# Nanobody side chains at the surface of a DUF4440 domain

The target is a DUF4440 domain-containing protein from Streptomycetaceae.

Target sequence: MRDDGDGGVGAMAEASAVDTHDGREVVGADLAFFDALVRADGDALDRLLAADFVLVDVMAGSVIPKADLVPLIASRRLEFEAIGADGEEPTVRFFDTTAIVIGRTRMSGRFEGEAFTSRSRYTHVFVTDPAGHAGGWTLVNAQGTRLE

Starting nanobody, numbered sequentially along the chain: QVQLQESGGGLVQAGGSLRLSCAASGNTSIIFVFGWYRQAPGKERELVASIAVAGITNYADSVKGRFTISRDNAKNTVYLQMNSLKPEDTAVYYCAADSEWEIRRDLDPPSDYAYWGQGTQVTVSS

Predicted complex (target, then binder):
């Protein structure tokens, strides 16, 4: 009897080993999101983000909808110069058509001319359409916690 | 430790094709990016193509449209399909890998991957 739920310590890679879904597809969508941020690619963001996508801002906890985020990026009022891994593999957990990615990034960029750097642990929530309409994973929620 | 072994180099006439392979062994679960580099005699080593774990690719301008990088995660193998080869493609080609990914607005290639193969010679005759 193998249902003894060992508290699912996040350091274990069990979520990536169990798949009716390919975790690499979700990680690919996650990297595509970061790539779109760095390249200020509003069209890519429009395709990657759900219509009701929200981002919870790591600094102030403000809830930023897609309609506000995409113009900020596309106009380069918020720019990213680099986004990279912060020493840790992302984990992916699947719940039917939902994927939850937890990872760590380091970022540098500028907001309205002011330089910033940030290290954070993030949670990104993706969904897929079982009917195959989107063909892939769409980002519905992003939130980060700042690291020292 | 990760070990990389290239194969598939050789002599080919201009306009021809070659497919390079790079087999990774050892602790391959830490690899997030593979790259193909090349070094012609008397020149600096330069990035040709890279592929991240999620399939995001980058190519040098000189090879776009002619070369394709791909990976087979089950085999821990990366391929470089080289079509429409030119004499200036003549070089030793190196496979490289790193455990860190970074997306930068500038396209300067990383010069310091953690793991390198020994290289395979590609010679394109006119």
């Amino acid at each position: 009897m193998r249902d003894d739920g060992d508290g699912g310590v996040g350091a274990m890679a069990e979520a990536s080993a169990v798949d009716t879904h390919d975790g690499r597809e979700v990680v690919g969508a996650d990297l595509a999101f970061f790539d779109a941020l760095v390249r200020a690619d509003g069209d890519a963001l429009d395709r990657l983000l759900a219509a009701d996508f929200v981002l919870v801002d790591v600094m102030a906890g403000s809830v930023i909808p897609k309609a506000d985020l995409v113009p900020l990026i596309a106009s380069r009022r918020l720019e990213f110069e680099a986004i990279g891994a912060d020493g840790e593999e992302p984990t992916v957990r699947f719940f039917d058509t939902t994927a939850i990615v937890i990872g760590r990034t380091r970022m540098s960029g500028r907001f309205e001319g002011e330089a910033f750097t940030s290290r954070s642990r993030y949670t990104h929530v993706f969904v897929t359409d079982p009917a195959g309409h989107a063909g892939g994973w769409t980002l519905v929620n992003a939130q980060g916690t700042r690291l020292e | 430790q990760v070990q990389l072994q290239e194969s598939g180099g050789g002599l080919v006439q201009a306009g021809g094709s070659l497919r390079l392979s790079c087999a990774a062994s050892g602790n391959t679960s830490i690899i997030f990016v593979f790259g193909w580099y090349r070094q012609a005699p008397g020149k600096e080593r330069e990035l040709v193509a890279s592929i991240a774990v999620a399939g995001i690719t980058n190519y040098a301008d000189s090879v776009k449209g002619r070369f394709t990088i791909s990976r087979d995660n089950a085999k821990n193998t990366v391929y470089l399909q080289m079509n429409s080869l030119k004499p200036e493609d003549t070089a030793v080609y190196y496979c490289a890998a790193d455990s860190e990914w970074e997306i930068r607005r500038d396209l300067d290639p990383p010069s310091d991957y953690a793991y390198w193969g020994q290289g395979t010679q590609v010679t394109v005759s006119s």

All structures and shifts in binding described here are computed by a model that evaluates predicted interfaces; none is measured.

## CDR3 and the target's strands

The first mutant, Ser29Lys + Arg105Ser, comes out level with the starting nanobody in the prediction. In CDR1, lysine only grazes the target's Arg24 and Glu89. In CDR3, losing Arg105 removes a salt bridge to the target's Glu79, but also a close approach to the like-charged Arg76, and these effects may cancel. Serine still rests against the target's Glu81 and keeps the main-chain hydrogen bond to it, a bond that needs no particular side chain. Binder Ile56 loses contact with target Leu31. The starting design remains the reference.

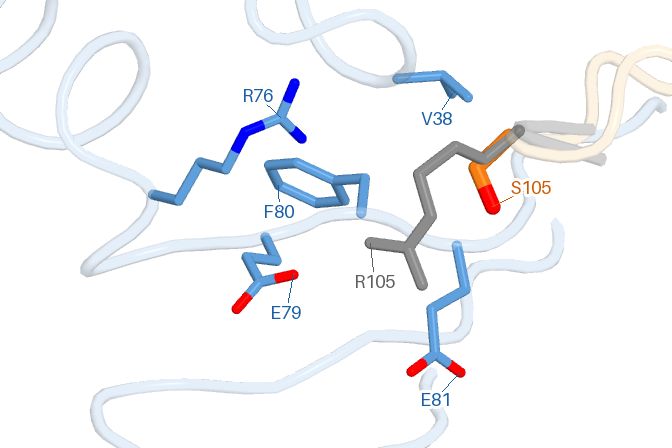
Arg105Ser near target Arg76, Glu79 and Glu81, with the old side chain in gray, the new one in orange and target residues in blue. In every panel, a dashed line is a polar contact in that particular model; the text goes by what most predictions agree on, which may be fewer bonds.

Trp101Tyr + Arg105Leu is expected to reduce affinity and is set aside. The binder's Trp101 lies against Leu31 and Phe34 of a target helix and against Ile83, Gly84, Ala85 and Thr105 of the strands, while its backbone hydrogen-bonds to Ala85. Tyrosine offers a smaller ring to this largely nonpolar surface, and leucine cannot form the salt bridge of Arg105. The mutant cannot be placed reliably on the target, however, and either change could be responsible.

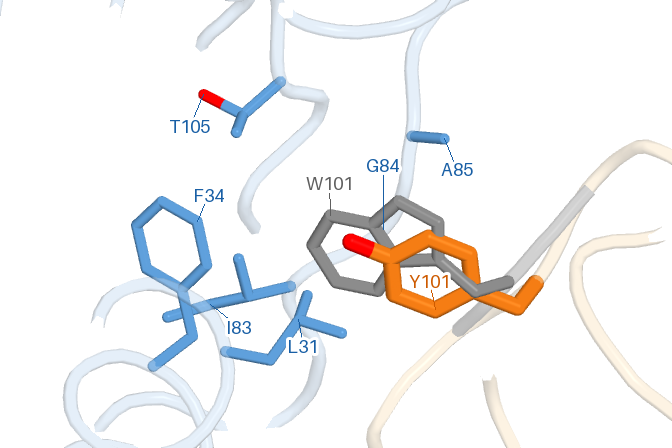
Trp101Tyr among target Leu31, Phe34, Ile83, Ala85 and Thr105.

Ala52Val + Trp101Asn comes out ahead in the prediction and becomes the reference. Asparagine retains only the contact and backbone bond with target Ala85, while Val52 in CDR2 has no lasting contact where alanine brushed Leu31. The gains lie elsewhere: binder Ile56 now meets the helix at Ala32 and Asp35, and binder Phe32 moves from the target's Glu89 and Pro90 to Leu31, although binder Val53 leaves Arg24. A closer fit to the helix may compensate for the missing indole ring, but neither change can be credited alone.

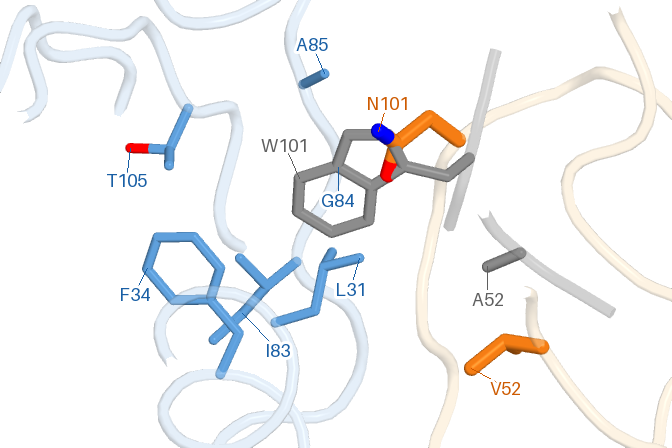
Ala52Val + Trp101Asn with target Leu31, Phe34, Ile83, Gly84 and Ala85.

## The loops around the helix

With Ile30Tyr, the nanobody falls far behind in the prediction, and the change is dropped. This CDR1 isoleucine makes no persistent contact with the target, and the mutant has no dependable binding geometry. The contacts do not explain the loss.

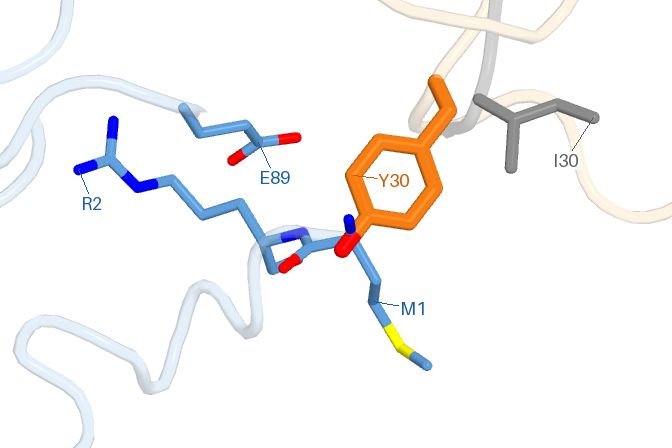
Ile30Tyr, laid onto the reference pose, near target Met1, Arg2 and Glu89.

Phe32Val + Ile56Thr is expected to reduce affinity sharply and is also discarded. Both binder residues rest on the target's Leu31 in this reference, with Ile56 extending to Ala32 and Asp35. Shrinking one and making the other smaller and more polar plausibly removes too much nonpolar cover from the helix, though the model finds no trustworthy arrangement in which to check this.

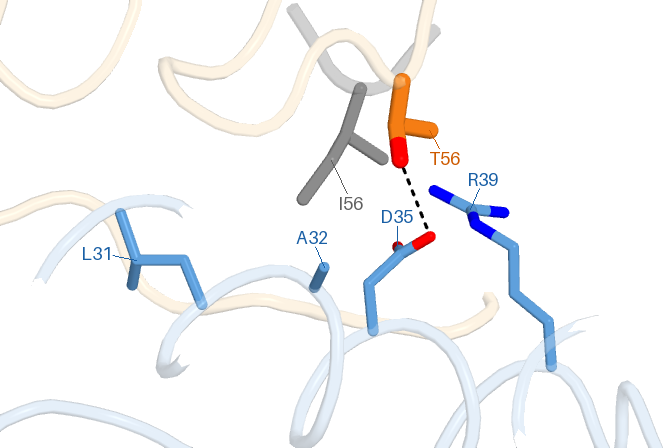
Ile56Thr beside target Leu31, Ala32, Asp35 and Arg39.

A large predicted loss of affinity follows Arg104Tyr, so the arginine stays. This CDR3 residue only skims the target's Val38, Arg39, Glu81 and Ala82. A rigid aromatic ring may fit there less easily than a flexible, charged chain, but the mutant's position is uncertain and such light contacts leave the size of the loss unexplained.

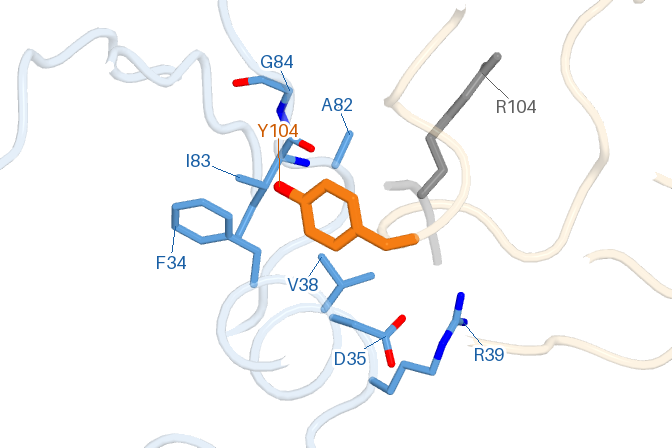
Arg104Tyr, superimposed on the reference pose, near target Val38, Arg39 and Ala82.

Phe32Val + Asn101Asp likewise comes out far behind in the prediction, with no settled placement, and the reference stands. Aspartate is about the size of asparagine but brings a negative charge beside the target's Ala85, where shedding water would be costly. Valine meanwhile replaces the ring that lies on target Leu31. This mutant shares Phe32Val with the Ile56Thr pair, yet neither isolates it.

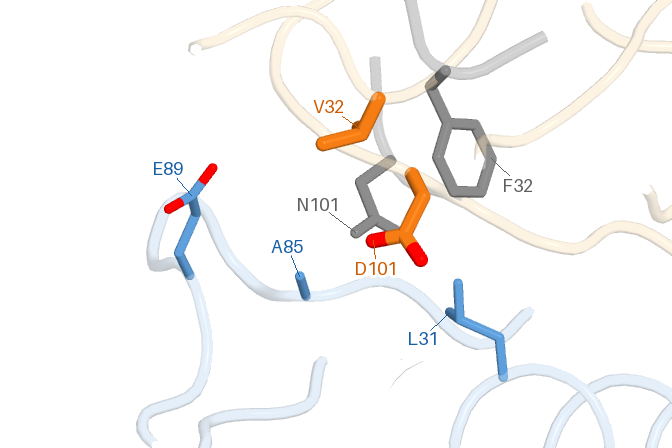
Phe32Val + Asn101Asp with target Leu31, Ala85 and Glu89.

## The site between helix and strands

Asn101Trp + Glu102Ile is expected to enhance affinity and is adopted as the reference. The restored tryptophan again spans the target's helix and strands, from Leu31 and Phe34 to Ala85 and Thr105. Ile102 lies against target Gly84, where glutamate touched both Ala82 and Gly84; a β-branched, nonpolar residue may suit this stretch of strand. Nearby, binder Glu100 gains a hydrogen bond to the backbone of target Gly87, and Arg104 gains a backbone hydrogen bond with target Arg39, while binder Ile103 loses touch with Leu31. The benefit belongs to the two changes together.

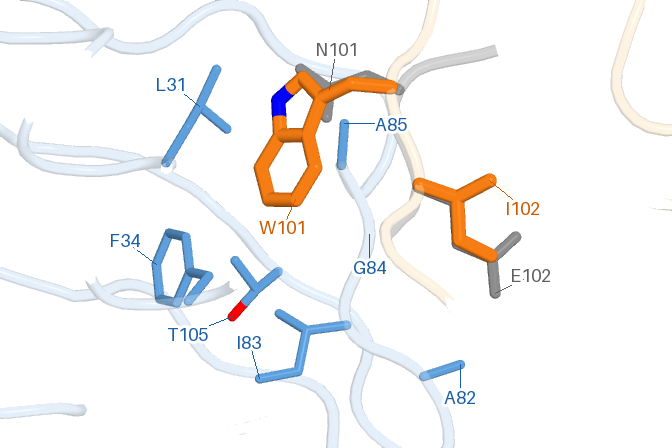
Asn101Trp + Glu102Ile against target Leu31, Phe34, Ala82, Gly84 and Ala85.

The prediction puts Val52Ala + Trp101Asn far behind, and it is not retained. Val52 has only a glancing contact with target Leu31, so the indole is the more obvious loss, although no reliable complex emerges. Asn101 was acceptable alongside Val52 and Glu102, which suggests that its suitability depends on the surrounding residues.

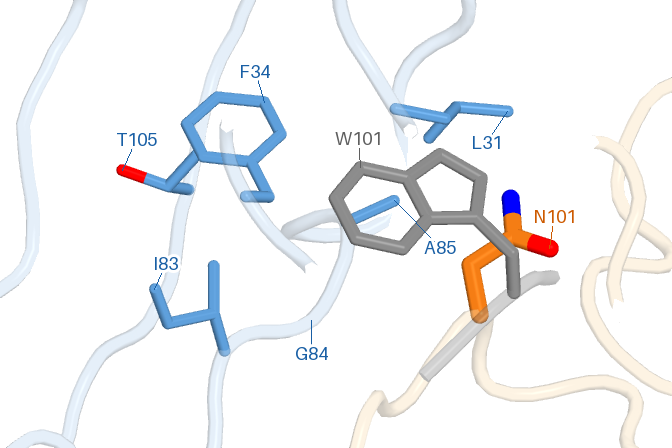
Trp101Asn facing target Leu31, Phe34, Ile83, Ala85 and Thr105.

Phe32Val on its own comes out ahead in the prediction and is carried forward. In this reference the binder's phenylalanine lies against the target's Glu89, and valine makes no sustained contact at all, so no new interaction explains the gain. Both earlier Val32 mutants lacked Trp101 and came from a design in which Phe32 covered target Leu31. With tryptophan covering that leucine, the phenyl ring may be dispensable.

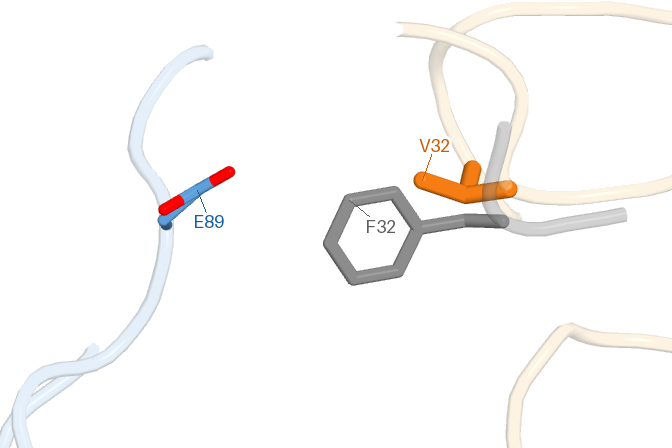
Phe32Val near target Glu89.

## CDR2 and the helical face

Ile56His + Thr57Ala is expected to reduce affinity, leaving the reference unchanged. Histidine holds none of the contacts that Ile56 makes with the target's Leu31, Ala32 and Asp35, and position 57 stays clear of the target with either residue. Binder Val52 settles against Leu31, evidently without making up the difference. The likely cause is the exchange of an aliphatic side chain for a polar ring, in keeping with the earlier Thr56 mutant, although both carry a second change.

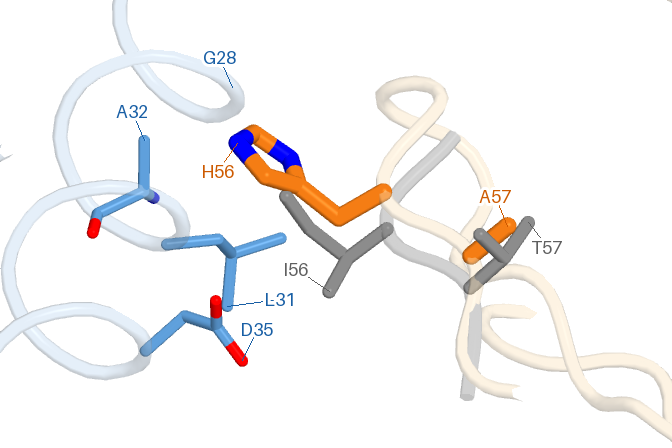
Ile56His + Thr57Ala along target Gly28, Leu31, Ala32 and Asp35.

Ser29Asp + Val52Asp lands far behind in the prediction and is rejected. Ser29 has no stable target contact, whereas Val52 sits at the edge of the target's Leu31. A carboxylate there would be poorly accommodated by the leucine and could also disturb the binder's own loops. The mutant's orientation is unresolved, so this remains an inference.

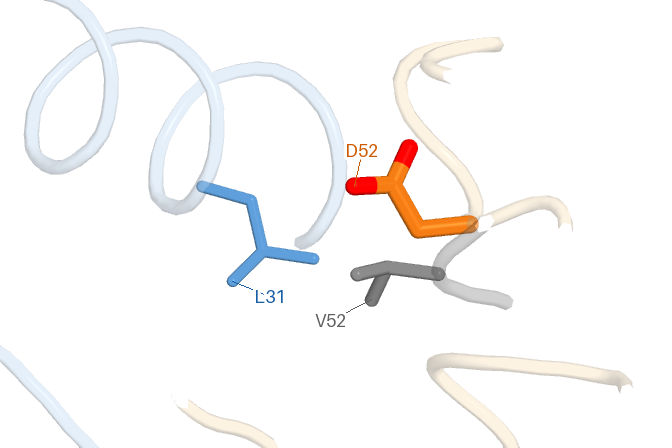
Val52Asp next to target Leu31.

Val52Asp + Trp101Asn is also expected to reduce affinity greatly and goes no further. It replaces two nonpolar neighbours of target Leu31 with a charged and a polar residue, giving up the indole's reach across to the strands. No convincing complex is obtained, and the two effects cannot be separated.

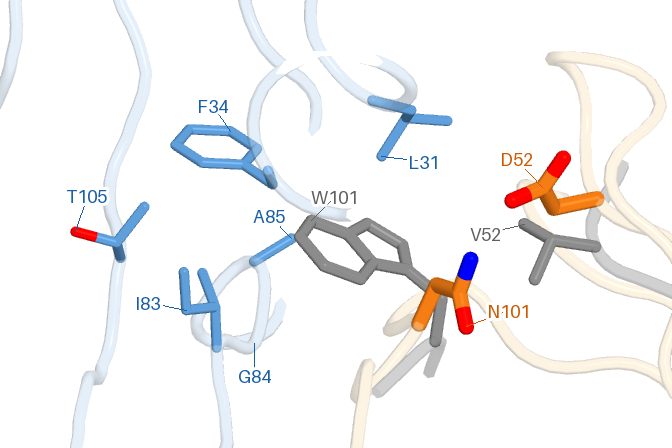
Val52Asp + Trp101Asn around target Leu31, Phe34, Ile83 and Ala85.

For Val52Asp + Val53Ile, predicted affinity again drops steeply, and the reference is kept. Binder Val53 has no regular target contact here, and isoleucine is a conservative replacement. Although this mutant too lacks a credible placement, the recurring loss with different partners points to Asp52.

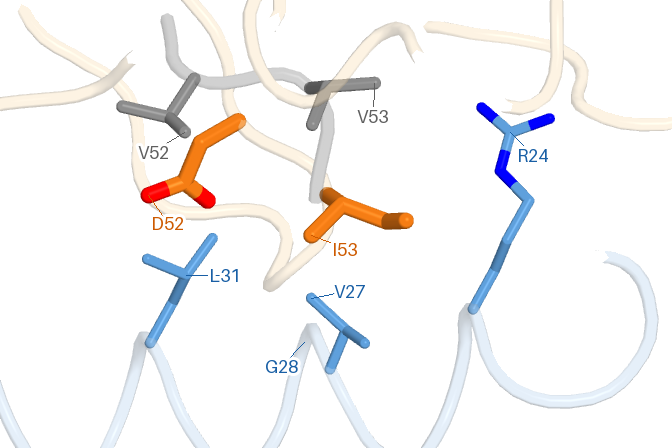
Val52Asp + Val53Ile near target Arg24, Val27, Gly28 and Leu31.

## CDR1 and CDR3 side chains

Ile30Tyr, made on the current reference, is expected to leave affinity about the same and is not adopted. Neither isoleucine nor tyrosine engages the target consistently. The same change was heavily penalized in the design carrying Phe32, Asn101 and Glu102, so tolerance at this position appears to depend on the rest of the binder.

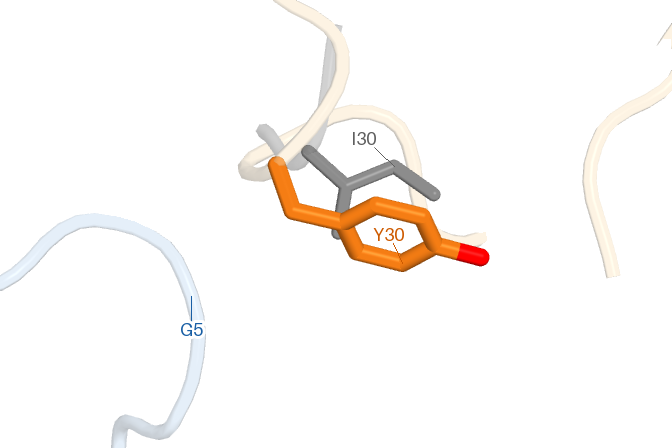
Ile30Tyr with target Gly5.

Trp101Leu + Arg105Phe comes out far behind in the prediction and is abandoned. Leucine is nonpolar but probably too small to cover the surface that tryptophan does. Phenylalanine cannot replace the salt bridges that Arg105 now makes with the target's Glu79 and Glu81. With no well-defined complex, the share of each change is unknown.

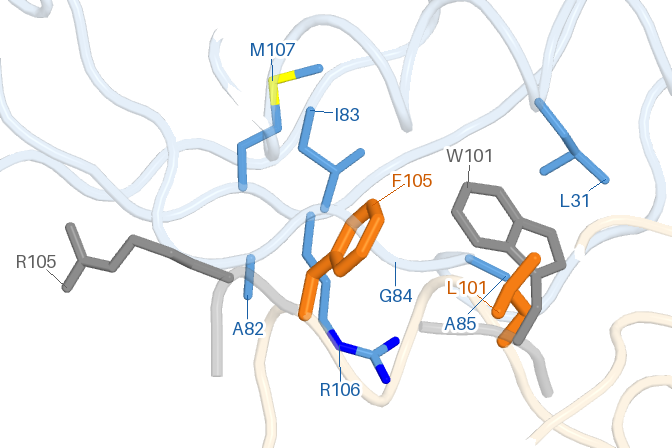
Trp101Leu + Arg105Phe, laid onto the reference pose, with target Leu31, Ala82, Ile83, Ala85 and Arg106.

Ser29Asp alone makes no appreciable difference to predicted affinity, and serine is retained. Neither residue holds a contact with the target. This neutrality strengthens the inference that Asp52 caused the loss in Ser29Asp + Val52Asp.

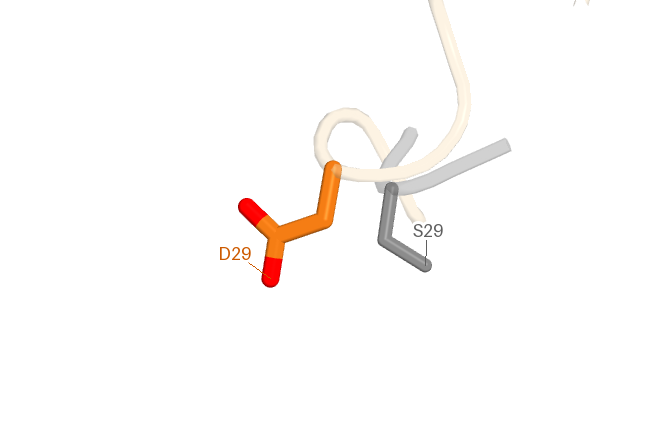
Ser29Asp, with no target residue close enough to be drawn.

## The interface as a whole

The best design is the reference established by Phe32Val, which differs from the start by Phe32Val + Ala52Val + Glu102Ile. It comes out far ahead of the starting nanobody in the prediction, with moderate confidence in the modelled interface.

Final nanobody: QVQLQESGGGLVQAGGSLRLSCAASGNTSIIVVFGWYRQAPGKERELVASIVVAGITNYADSVKGRFTISRDNAKNTVYLQMNSLKPEDTAVYYCAADSEWIIRRDLDPPSDYAYWGQGTQVTVSS

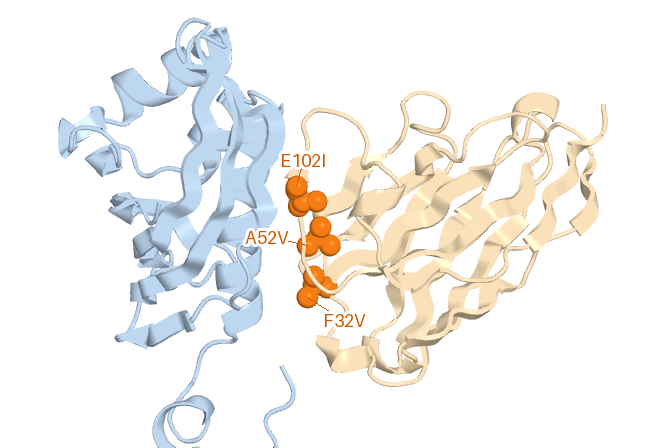
The final complex, with the target in pale blue, the binder in pale orange and the side chains that differ from the start as orange spheres.

The predictions favor a CDR3 that runs along the target's strand, making backbone hydrogen bonds from binder positions 101, 103 and 105 to Ala85, Ile83 and Glu81. Its central side chains are nonpolar: Trp101 bridges helix and strands, Ile102 covers target Ala82 and Gly84, and Ile103 meets target Phe34, Asp35 and Val38. Complementary charges flank them, with binder Glu100 paired to target Arg106 and binder Arg105 to target Glu79 and Glu81, although serine was tolerated at 105 in the starting design. In CDR2, the predictions favor an aliphatic Ile56 against the helix at Leu31, Ala32 and Asp35, with a small nonpolar residue at 52. In CDR1, valine is preferred at 32 in the design with Trp101 and Ile102, and position 29 accepts either charge.

The predictions disfavor aspartate at binder position 52, polar replacements for Ile56 and tyrosine at 104, the last tested in only one background. Smaller residues at 101 are risky: they were always tested with a second change, and only asparagine paired with Ala52Val came out ahead.